Researcher: The target is a hemolysin-coregulated protein from Gammaproteobacteria: MAIYLDFEGIKGNVTAEGFEQCVEISAVEFGVKRPITMETGKMANREVGKPTLSTVTLTKTADNSVAALFKEAVSGSSGKKATLNFVRTGSDKVETFMEYALYDCLINHYRIVAVGDEEPQENISLSFSRCEITYKDHDATNKTGSPQRAGYDLAKATPL

The starting design is an 83-residue minibinder: GLTREERIEGMKEQLQEEAREQFPPEMDAYIDELMDELDEDIRAKAEELLDAAPSGEEALARAYVRAQAMLYRRLYAREEASQ

Predicted complex (target, then binder):
């Protein structure tokens, strides 16, 4: 498995067909929390609060995107689209099995750490206004399976 | 519907709640302080985007992202300094 980031206007060193110049990502963290209130003695349906989506946190080895990412982190203001492609490797083709699309992204945290003789590691956090997750089922019985999509739009406080 | 002022306040409340969930609870007081400190900047950007946008919902989403970036840049910097 590999993770390829397509960040608008930023080029990396990926050479895989269909993902040329994407940025290779080592780790992605994202989550959602939703408060659920359970109060003894209250007659009622369980109260479910509005979801809290974390920012997306990325870990990567430094590559040719360092300058562009740093510039976007210090001066970016117009919001960009960022797509994370989760791909299967080890065959003749690289095939996407999950896509995480983030809209109107700003980098809210940029950190680089270099230790000893290891390659520098970058940690990047993204704010976004909308996200969409697409999962593509790719088993032997359904090679082109119907995509499953879910998303959330912070402006409307609604699922997509 | 909600007024522009009410929508901006709702956005700020959502941001403050999200920040409390994202960062450790010992950051809560600092989050509250920063929300007060950044209030004018957040409102000014939200008004600018609302004035310029064809859709108020889209403008508020863009304002939220910028407000979050203002706040989170400060919160991450504080968190790293305490390590």
């Amino acid at each position: 498995m590999a993770i390829y980031l397509d960040f608008e206007g930023i080029k990396g060193n990926v050479t895989a067909e269909g993902f040329e110049q994407c940025v290779e990502i080592s780790a992605v963290e994202f989550g959602v929390k939703r408060p659920i209130t359970m109060e003894t003695g209250k007659m009622a349906n369980r109260e479910v609060g509005k979801p809290t989506l974390s920012t997306v946190t990325l870990t990567k080895t430094a590559d040719n995107s360092v300058a562009a990412l740093f510039k976007e982190a210090v001066s970016g203001s117009s919001g960009k689209k960022a797509t994370l492609n989760f791909v299967r490797t080890g065959s003749d083709k690289v095939e996407t099995f999950m896509e995480y699309a983030l809209y109107d992204c700003l980098i809210n945290h940029y950190r680089i750490v270099a230790v000893g003789d290891e390659e520098p590691q970058e940690n990047i956090s993204l704010s976004f206004s909308r996200c969409e997750i697409t999962y593509k089922d790719h088993d032997a019985t359904n090679k082109t399976g119907s995509p499953q999509r879910a998303g959330y739009d912070l402006a409307k406080a609604t699922p997509l | 519907g909600l007024t522009r002022e009410e929508r901006i306040e709702g956005m700020k409340e959502q941001l403050q709640e999200e920040a409390r969930e994202q960062f450790p609870p010992e950051m809560d007081a600092y989050i509250d302080e920063l929300m007060d400190e950044l209030d004018e900047d957040i409102r000014a950007k939200a008004e600018e985007l609302l004035d310029a946008a064809p859709s108020g919902e889209e403008a508020l989403a863009r304002a939220y992202v910028r407000a979050q970036a203002m706040l989170y840049r400060r919160l991450y910097a504080r968190e790293e300094a305490s390590q």

Where is the site?

Modeller: It covers target strand residues L106 to H109, R111, S125, S127 and S129, along with K33, T52 to T55, A73, V74, S77 to G79, D104, F128 and L154 to A157. All structures and binding outcomes here are computed, not measured. The start has no reliable docked position. Each variant is compared with the template, the best design so far.

Researcher: Q22E/Y76H changes the binder's first and third helices, where there are no dependable contacts yet. What's the predicted verdict?

Modeller: Favorable: stronger binding, so this becomes the template. E22 lies against target S54 and hydrogen-bonds to T55, including its backbone, while H76 rests on target H109. Either change could be responsible.

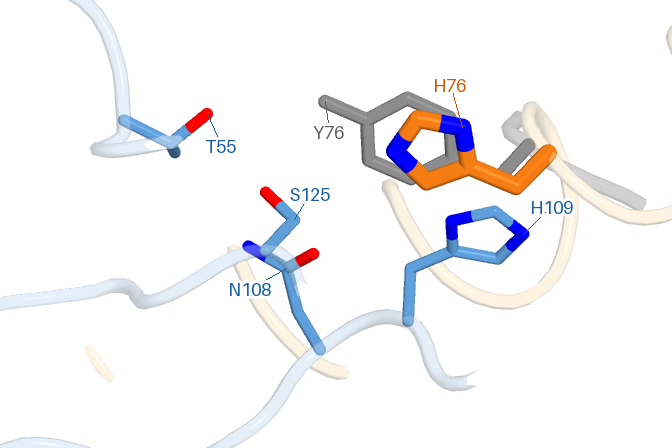
Y76H near target T55, N108, H109 and S125, with the old side chain gray, the new one orange and target residues blue. Dashes in these pictures mark polar contacts in a single prediction; some don't hold up in repeat predictions, and the text doesn't count them.

Researcher: Binder E21 forms a salt bridge with target K33, E22 holds T55, and H76 meets H109. Does E21V/E22D/H76F hold on more tightly?

Modeller: Seemingly not; its predicted grip loosens greatly, and it finds no clear placement. Removing a charge, shortening E22 and losing a polar ring could each contribute.

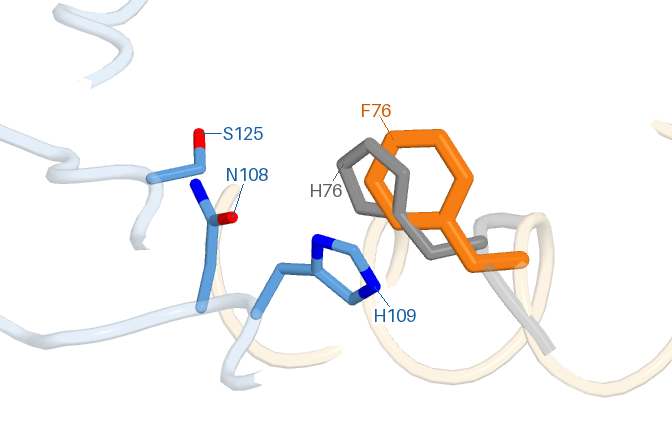
H76F laid onto the template's pose, near target N108, H109 and S125.

Researcher: Binder loop residue E57 touches target A155, Q68 in helix 3 hydrogen-bonds to S127, and H76 sits on H109. Is E57S/Q68R/H76W tighter, looser or the same?

Modeller: Much looser in the prediction, with no trustworthy pose. The larger arginine and tryptophan may crowd the target's strands, but the changes can't be separated.

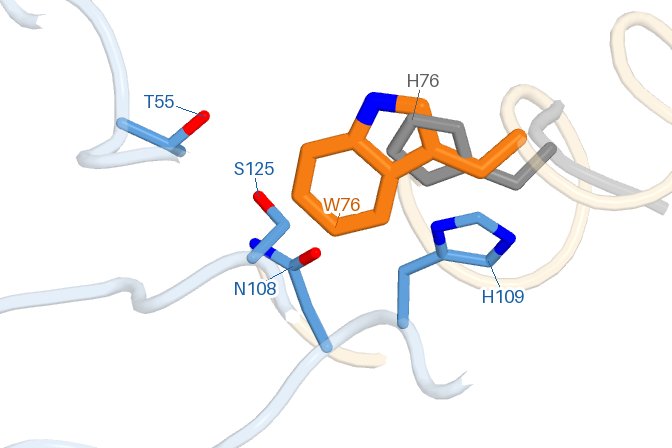
H76W superimposed on the template's pose, beside target T55, N108, H109 and S125.

Researcher: E22Q/A44R/H76Y restores the starting residues opposite target T55 and H109, and alters A44, which makes no lasting contact from helix 2. What's the verdict?

Modeller: Unfavorable: weaker predicted binding. Y76 adds a hydrogen bond to target S125, and R44 stays uninvolved. Q22 loses the bond to T55's backbone, a possible cause.

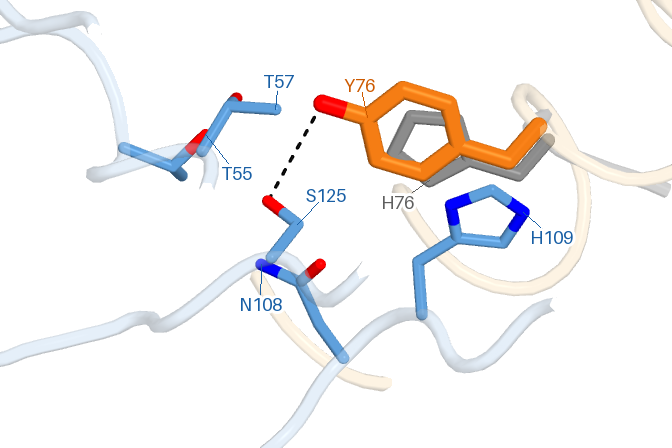
H76Y with target T55, N108, H109 and S125.

Researcher: Binder E18, in helix 1, leans on target T52. Does E18Q grip more tightly?

Modeller: Seemingly yes, in the model, and it is carried forward. Q18 keeps that contact and hydrogen-bonds to the backbone of target L53. Unlike glutamate, its amide can donate a hydrogen bond, which may explain the gain.

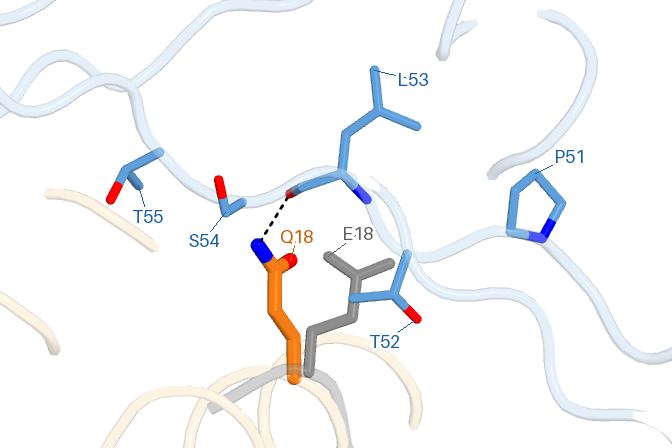
E18Q beside target residues P51 to T55.

Researcher: Binder E22 touches target S54 and bonds to T55 and its backbone. With E22Q alone, is binding tighter, looser or unchanged?

Modeller: Looser, as computed. Q22 still touches S54 and bonds to T55, but the backbone bond disappears again. A carboxylate, with both oxygens accepting hydrogen bonds, probably suits this spot better.

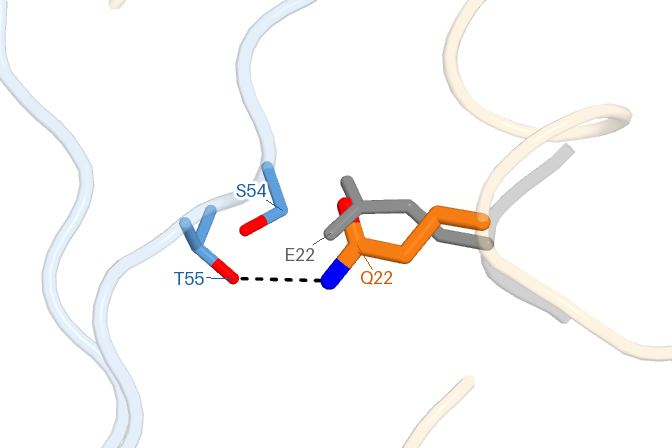
E22Q next to target S54 and T55.

Researcher: What's the verdict on E57I, at the binder loop residue resting on target A155?

Modeller: Very unfavorable: far weaker predicted binding. I57 keeps A155 and also reaches target L160, so contacts don't explain the drop. Perhaps this position needs a charged or polar group.

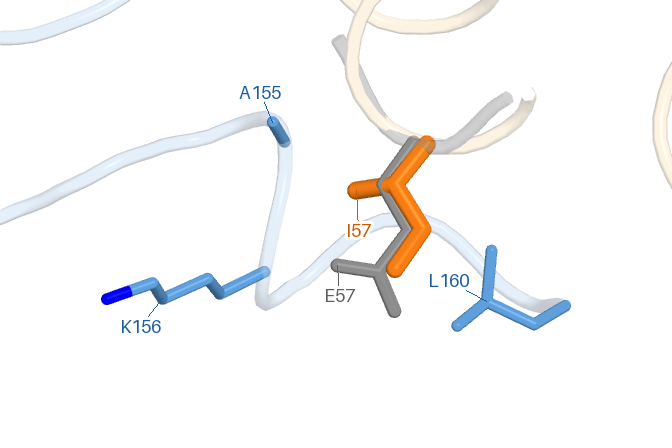
E57I near target A155, K156 and L160.

Researcher: Binder R7, early in helix 1, has no persistent partner on the target. Does R7E hold more tightly?

Modeller: Seemingly not; the modelled grip stays similar, and the template stands. E7 finds no partner either, so charge here appears to matter little. Elsewhere, binder R73 loses its hydrogen bond to target A73's backbone.

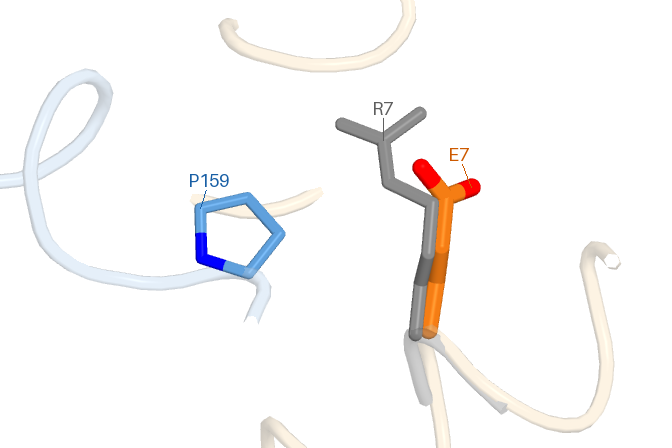
R7E with target P159.

Researcher: Binder M11, in helix 1, has no stable target contact, while Q68 bonds to target S127. Tighter, looser or the same for M11Y/Q68N?

Modeller: Predicted to be far looser, without a credible pose. Asparagine may be too short to reach S127, or tyrosine may disturb the binder's own packing.

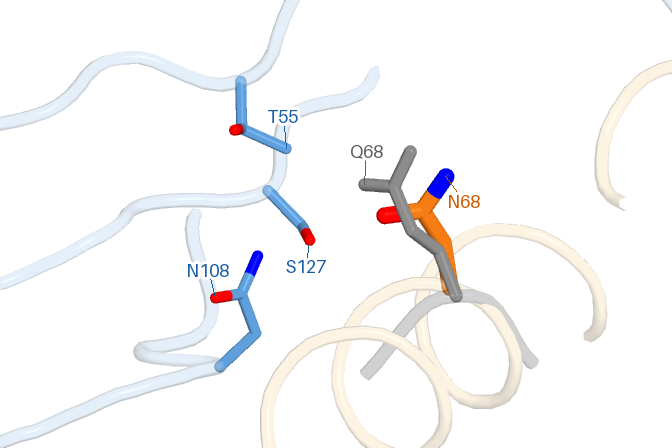
Q68N placed on the template's pose, near target T55, N108 and S127.

Researcher: E21R reverses the binder charge paired with target K33. What's the verdict?

Modeller: Unfavorable: binding is expected to weaken. R21 touches target P35 and T52 and hydrogen-bonds to T52 and K50's backbone. These additions apparently don't repay losing the salt bridge and putting a positive charge near lysine.

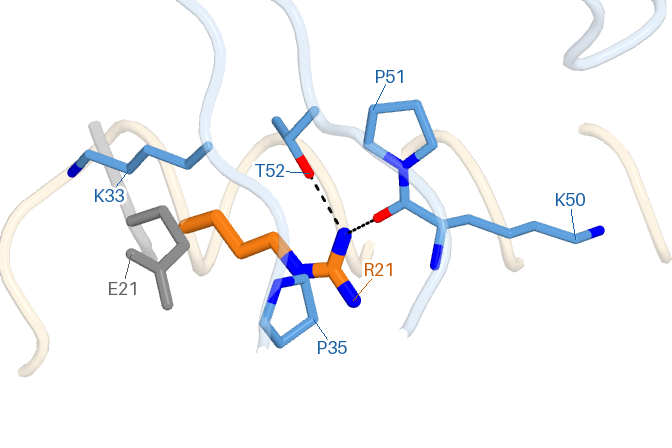
E21R among target K33, P35, K50, P51 and T52.

Researcher: Binder R7 and G10 in helix 1, and L60 in helix 3, all lack steady target contacts. Does R7F/G10W/L60F hold on more tightly?

Modeller: Seemingly yes, by the prediction, making it the new template. At the target's C-terminal end, F7 meets L160, W10 covers T158 and P159, and F60 lies against L154 and T158. The rings plausibly bury nonpolar surface, though none can be credited individually.

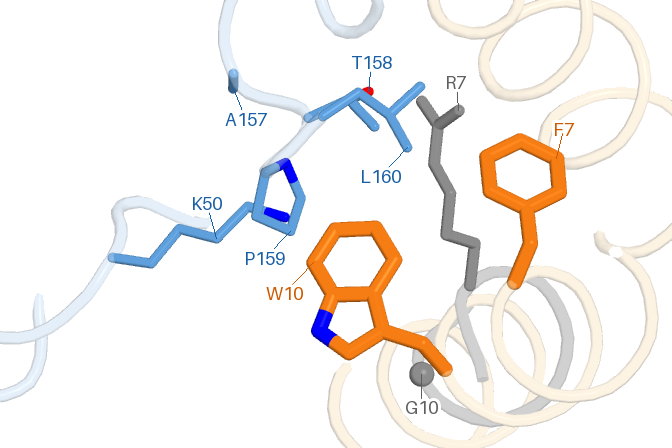
G10W and R7F near target K50 and A157 to L160.

Researcher: Binder E57 now touches target A155 and L160. In helix 3, Y72 rests on T55 and N108, and E80 hydrogen-bonds to H109 and pairs with R111. Is E57L/Y72F/E80I tighter, looser or the same?

Modeller: Much looser in the model, and it no longer docks convincingly. Every change removes a polar group, and isoleucine cannot replace E80's salt bridge, but the blame can't be divided.

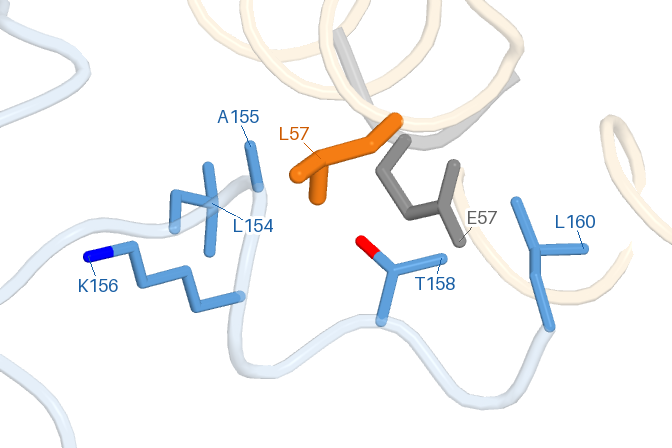
E57L overlaid on the template's pose, near target L154, A155, K156, T158 and L160.

Researcher: Binder loop residue E58 only grazes target A155. What's the verdict on E58K?

Modeller: Strongly unfavorable: much weaker computed binding. K58 makes no lasting contact. So small a contact loss hardly explains this, but repulsion from nearby target K156 might.

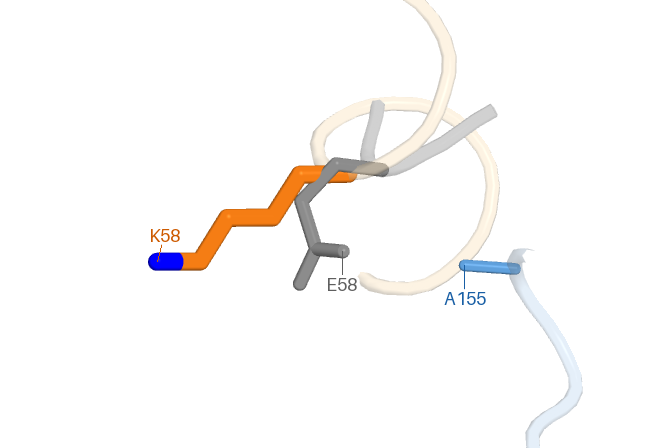
E58K beside target A155.

Researcher: Binder R66, in helix 3, pairs with target D104, touches L106 and bonds to S77's backbone. E57 still meets A155 and L160, and E80 holds H109 and R111. Does E57I/R66S/E80N grip more tightly?

Modeller: Seemingly not; the predicted grip loosens sharply, leaving no dependable pose. E57I is already costly alone, and removing the charges that pair with D104 and R111 may add to that.

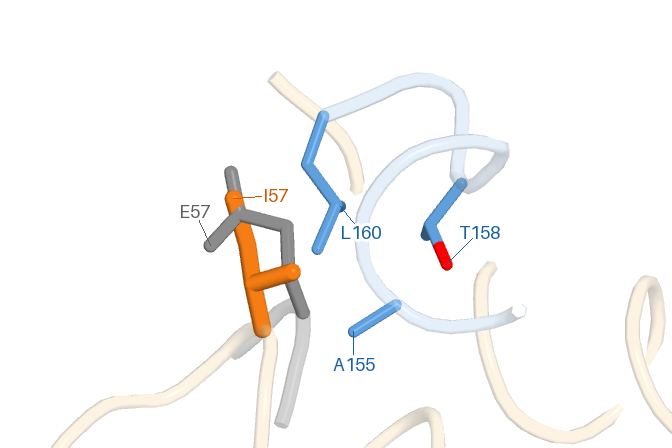
E57I set on the template's pose, near target A155, T158 and L160.

Researcher: Binder L2, near the N-terminus, brushes target P159 and L160. In helix 3, F60 touches L154 and T158, and A61 touches L154 and A155. Tighter, looser or the same for L2F/F60S/A61E?

Modeller: Far looser, as modelled. F2 meets target P159, S60 meets T158 and L160, and E61 meets S129. Positions 60 and 61 both let go of L154, suggesting that polar replacements suit this nonpolar patch poorly.

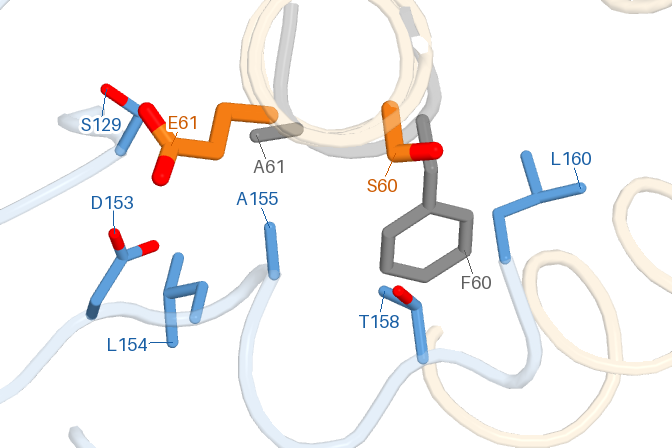
A61E and F60S near target S129, D153 to A155, T158 and L160.

Researcher: E22N/R62Y alters the binder glutamate holding target T55 and a helix 3 arginine that skims D104. What's the verdict?

Modeller: Very unfavorable: much weaker predicted binding. Y62 settles against target D104, while N22 bonds to L53's backbone and abandons S54 and T55. That loss fits the earlier results at 22, although tyrosine may contribute.

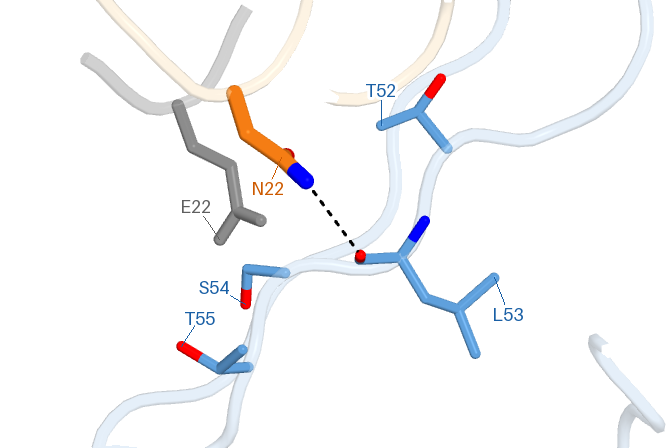
E22N alongside target T52 to T55.

Researcher: Binder loop residue S55 has no regular target contact, A61 rests on target L154 and A155, and R62 skims D104. Does S55P/A61G/R62M hold more tightly?

Modeller: Seemingly yes, in the prediction, and all three are kept. M62 packs against target S78, G79 and D104, G61 makes only glancing contacts, and P55 stays clear. Binder W10 shifts to target A155 and A157. Glycine may let the helix sit closer while flexible methionine fills space, but neither is tested alone.

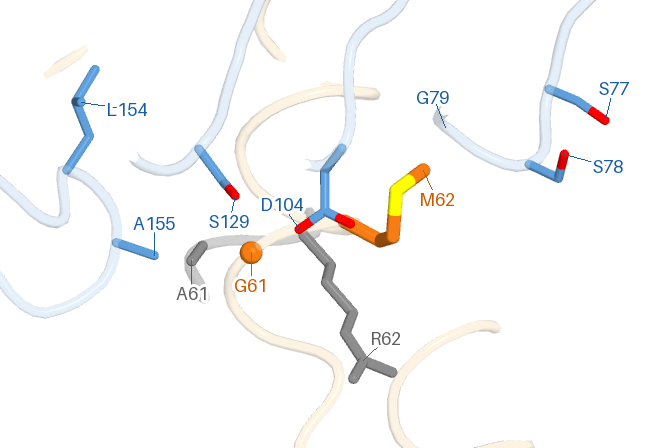
A61G and R62M with target S77 to G79, D104, S129, L154 and A155.

Researcher: Binder A69, in helix 3, scarcely reaches target L106, N108 and S127. Is A69V tighter, looser or the same?

Modeller: Tighter, as computed, so it is kept. V69 packs against L106 and N108, probably filling a gap that alanine leaves. Binder R73 also regains its bond to target A73's backbone.

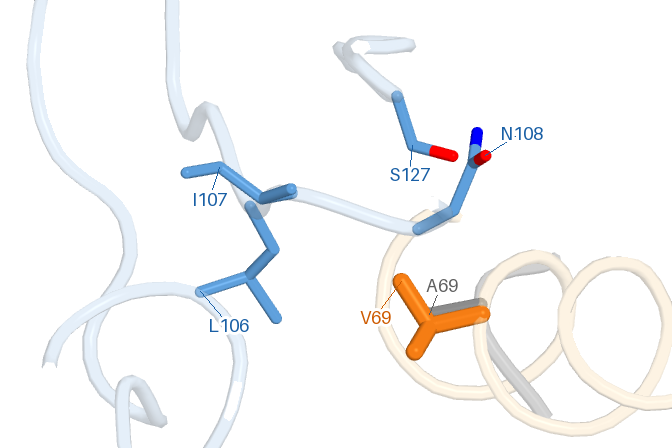
A69V against target L106, I107, N108 and S127.

Researcher: Which design is best overall?

Modeller: That last variant, carrying R7F/G10W/E18Q/Q22E/S55P/A61G/R62M/A69V/Y76H. It has a confidently modelled interface and is predicted to bind far better than the start: GLTREEFIEWMKEQLQEQAREEFPPEMDAYIDELMDELDEDIRAKAEELLDAAPPGEEAFGMAYVRAQVMLYRRLHAREEASQ

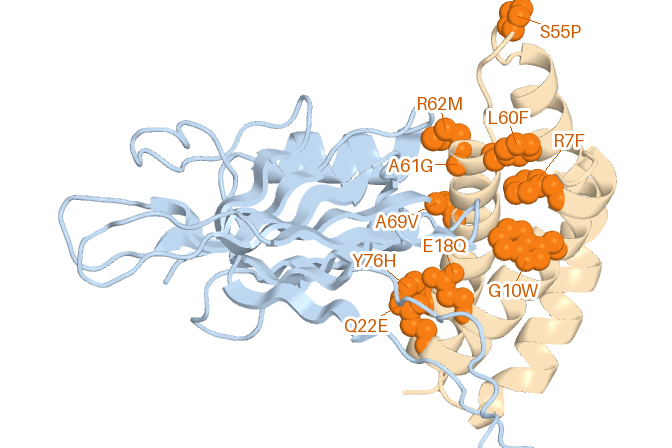
The final complex, with the target pale blue, the binder pale orange and side chains that differ from the start as orange spheres.

Researcher: What does this target want from a binder?

Modeller: The predictions favor precise polar matches along helix 1: an amide at 18 for target L53's backbone, and glutamates at 21 for K33 and 22 for T55. They also favor keeping binder E57 and E58, the latter pairing with target K156 in the final model.

Along helix 3, they favor compact nonpolar side chains, V65 and V69, over target L106. Around these, binder R66 bonds to target S77's backbone, Q68 to S127, H76 to N108, and E80 to H109 and R111, while Y72 covers T55 and N108. Aromatics at binder 7, 10 and 64 cover target L154 to A157. F7, W10, F60, G61 and M62 are supported only as parts of combined changes, and the polar bonds of helix 3 are never tested singly.

The predictions argue against positive charge at 21 or 58, isoleucine at 57 and an amide at 22. Extra contacts alone are not a reliable gain, especially when they cost a well-placed charge.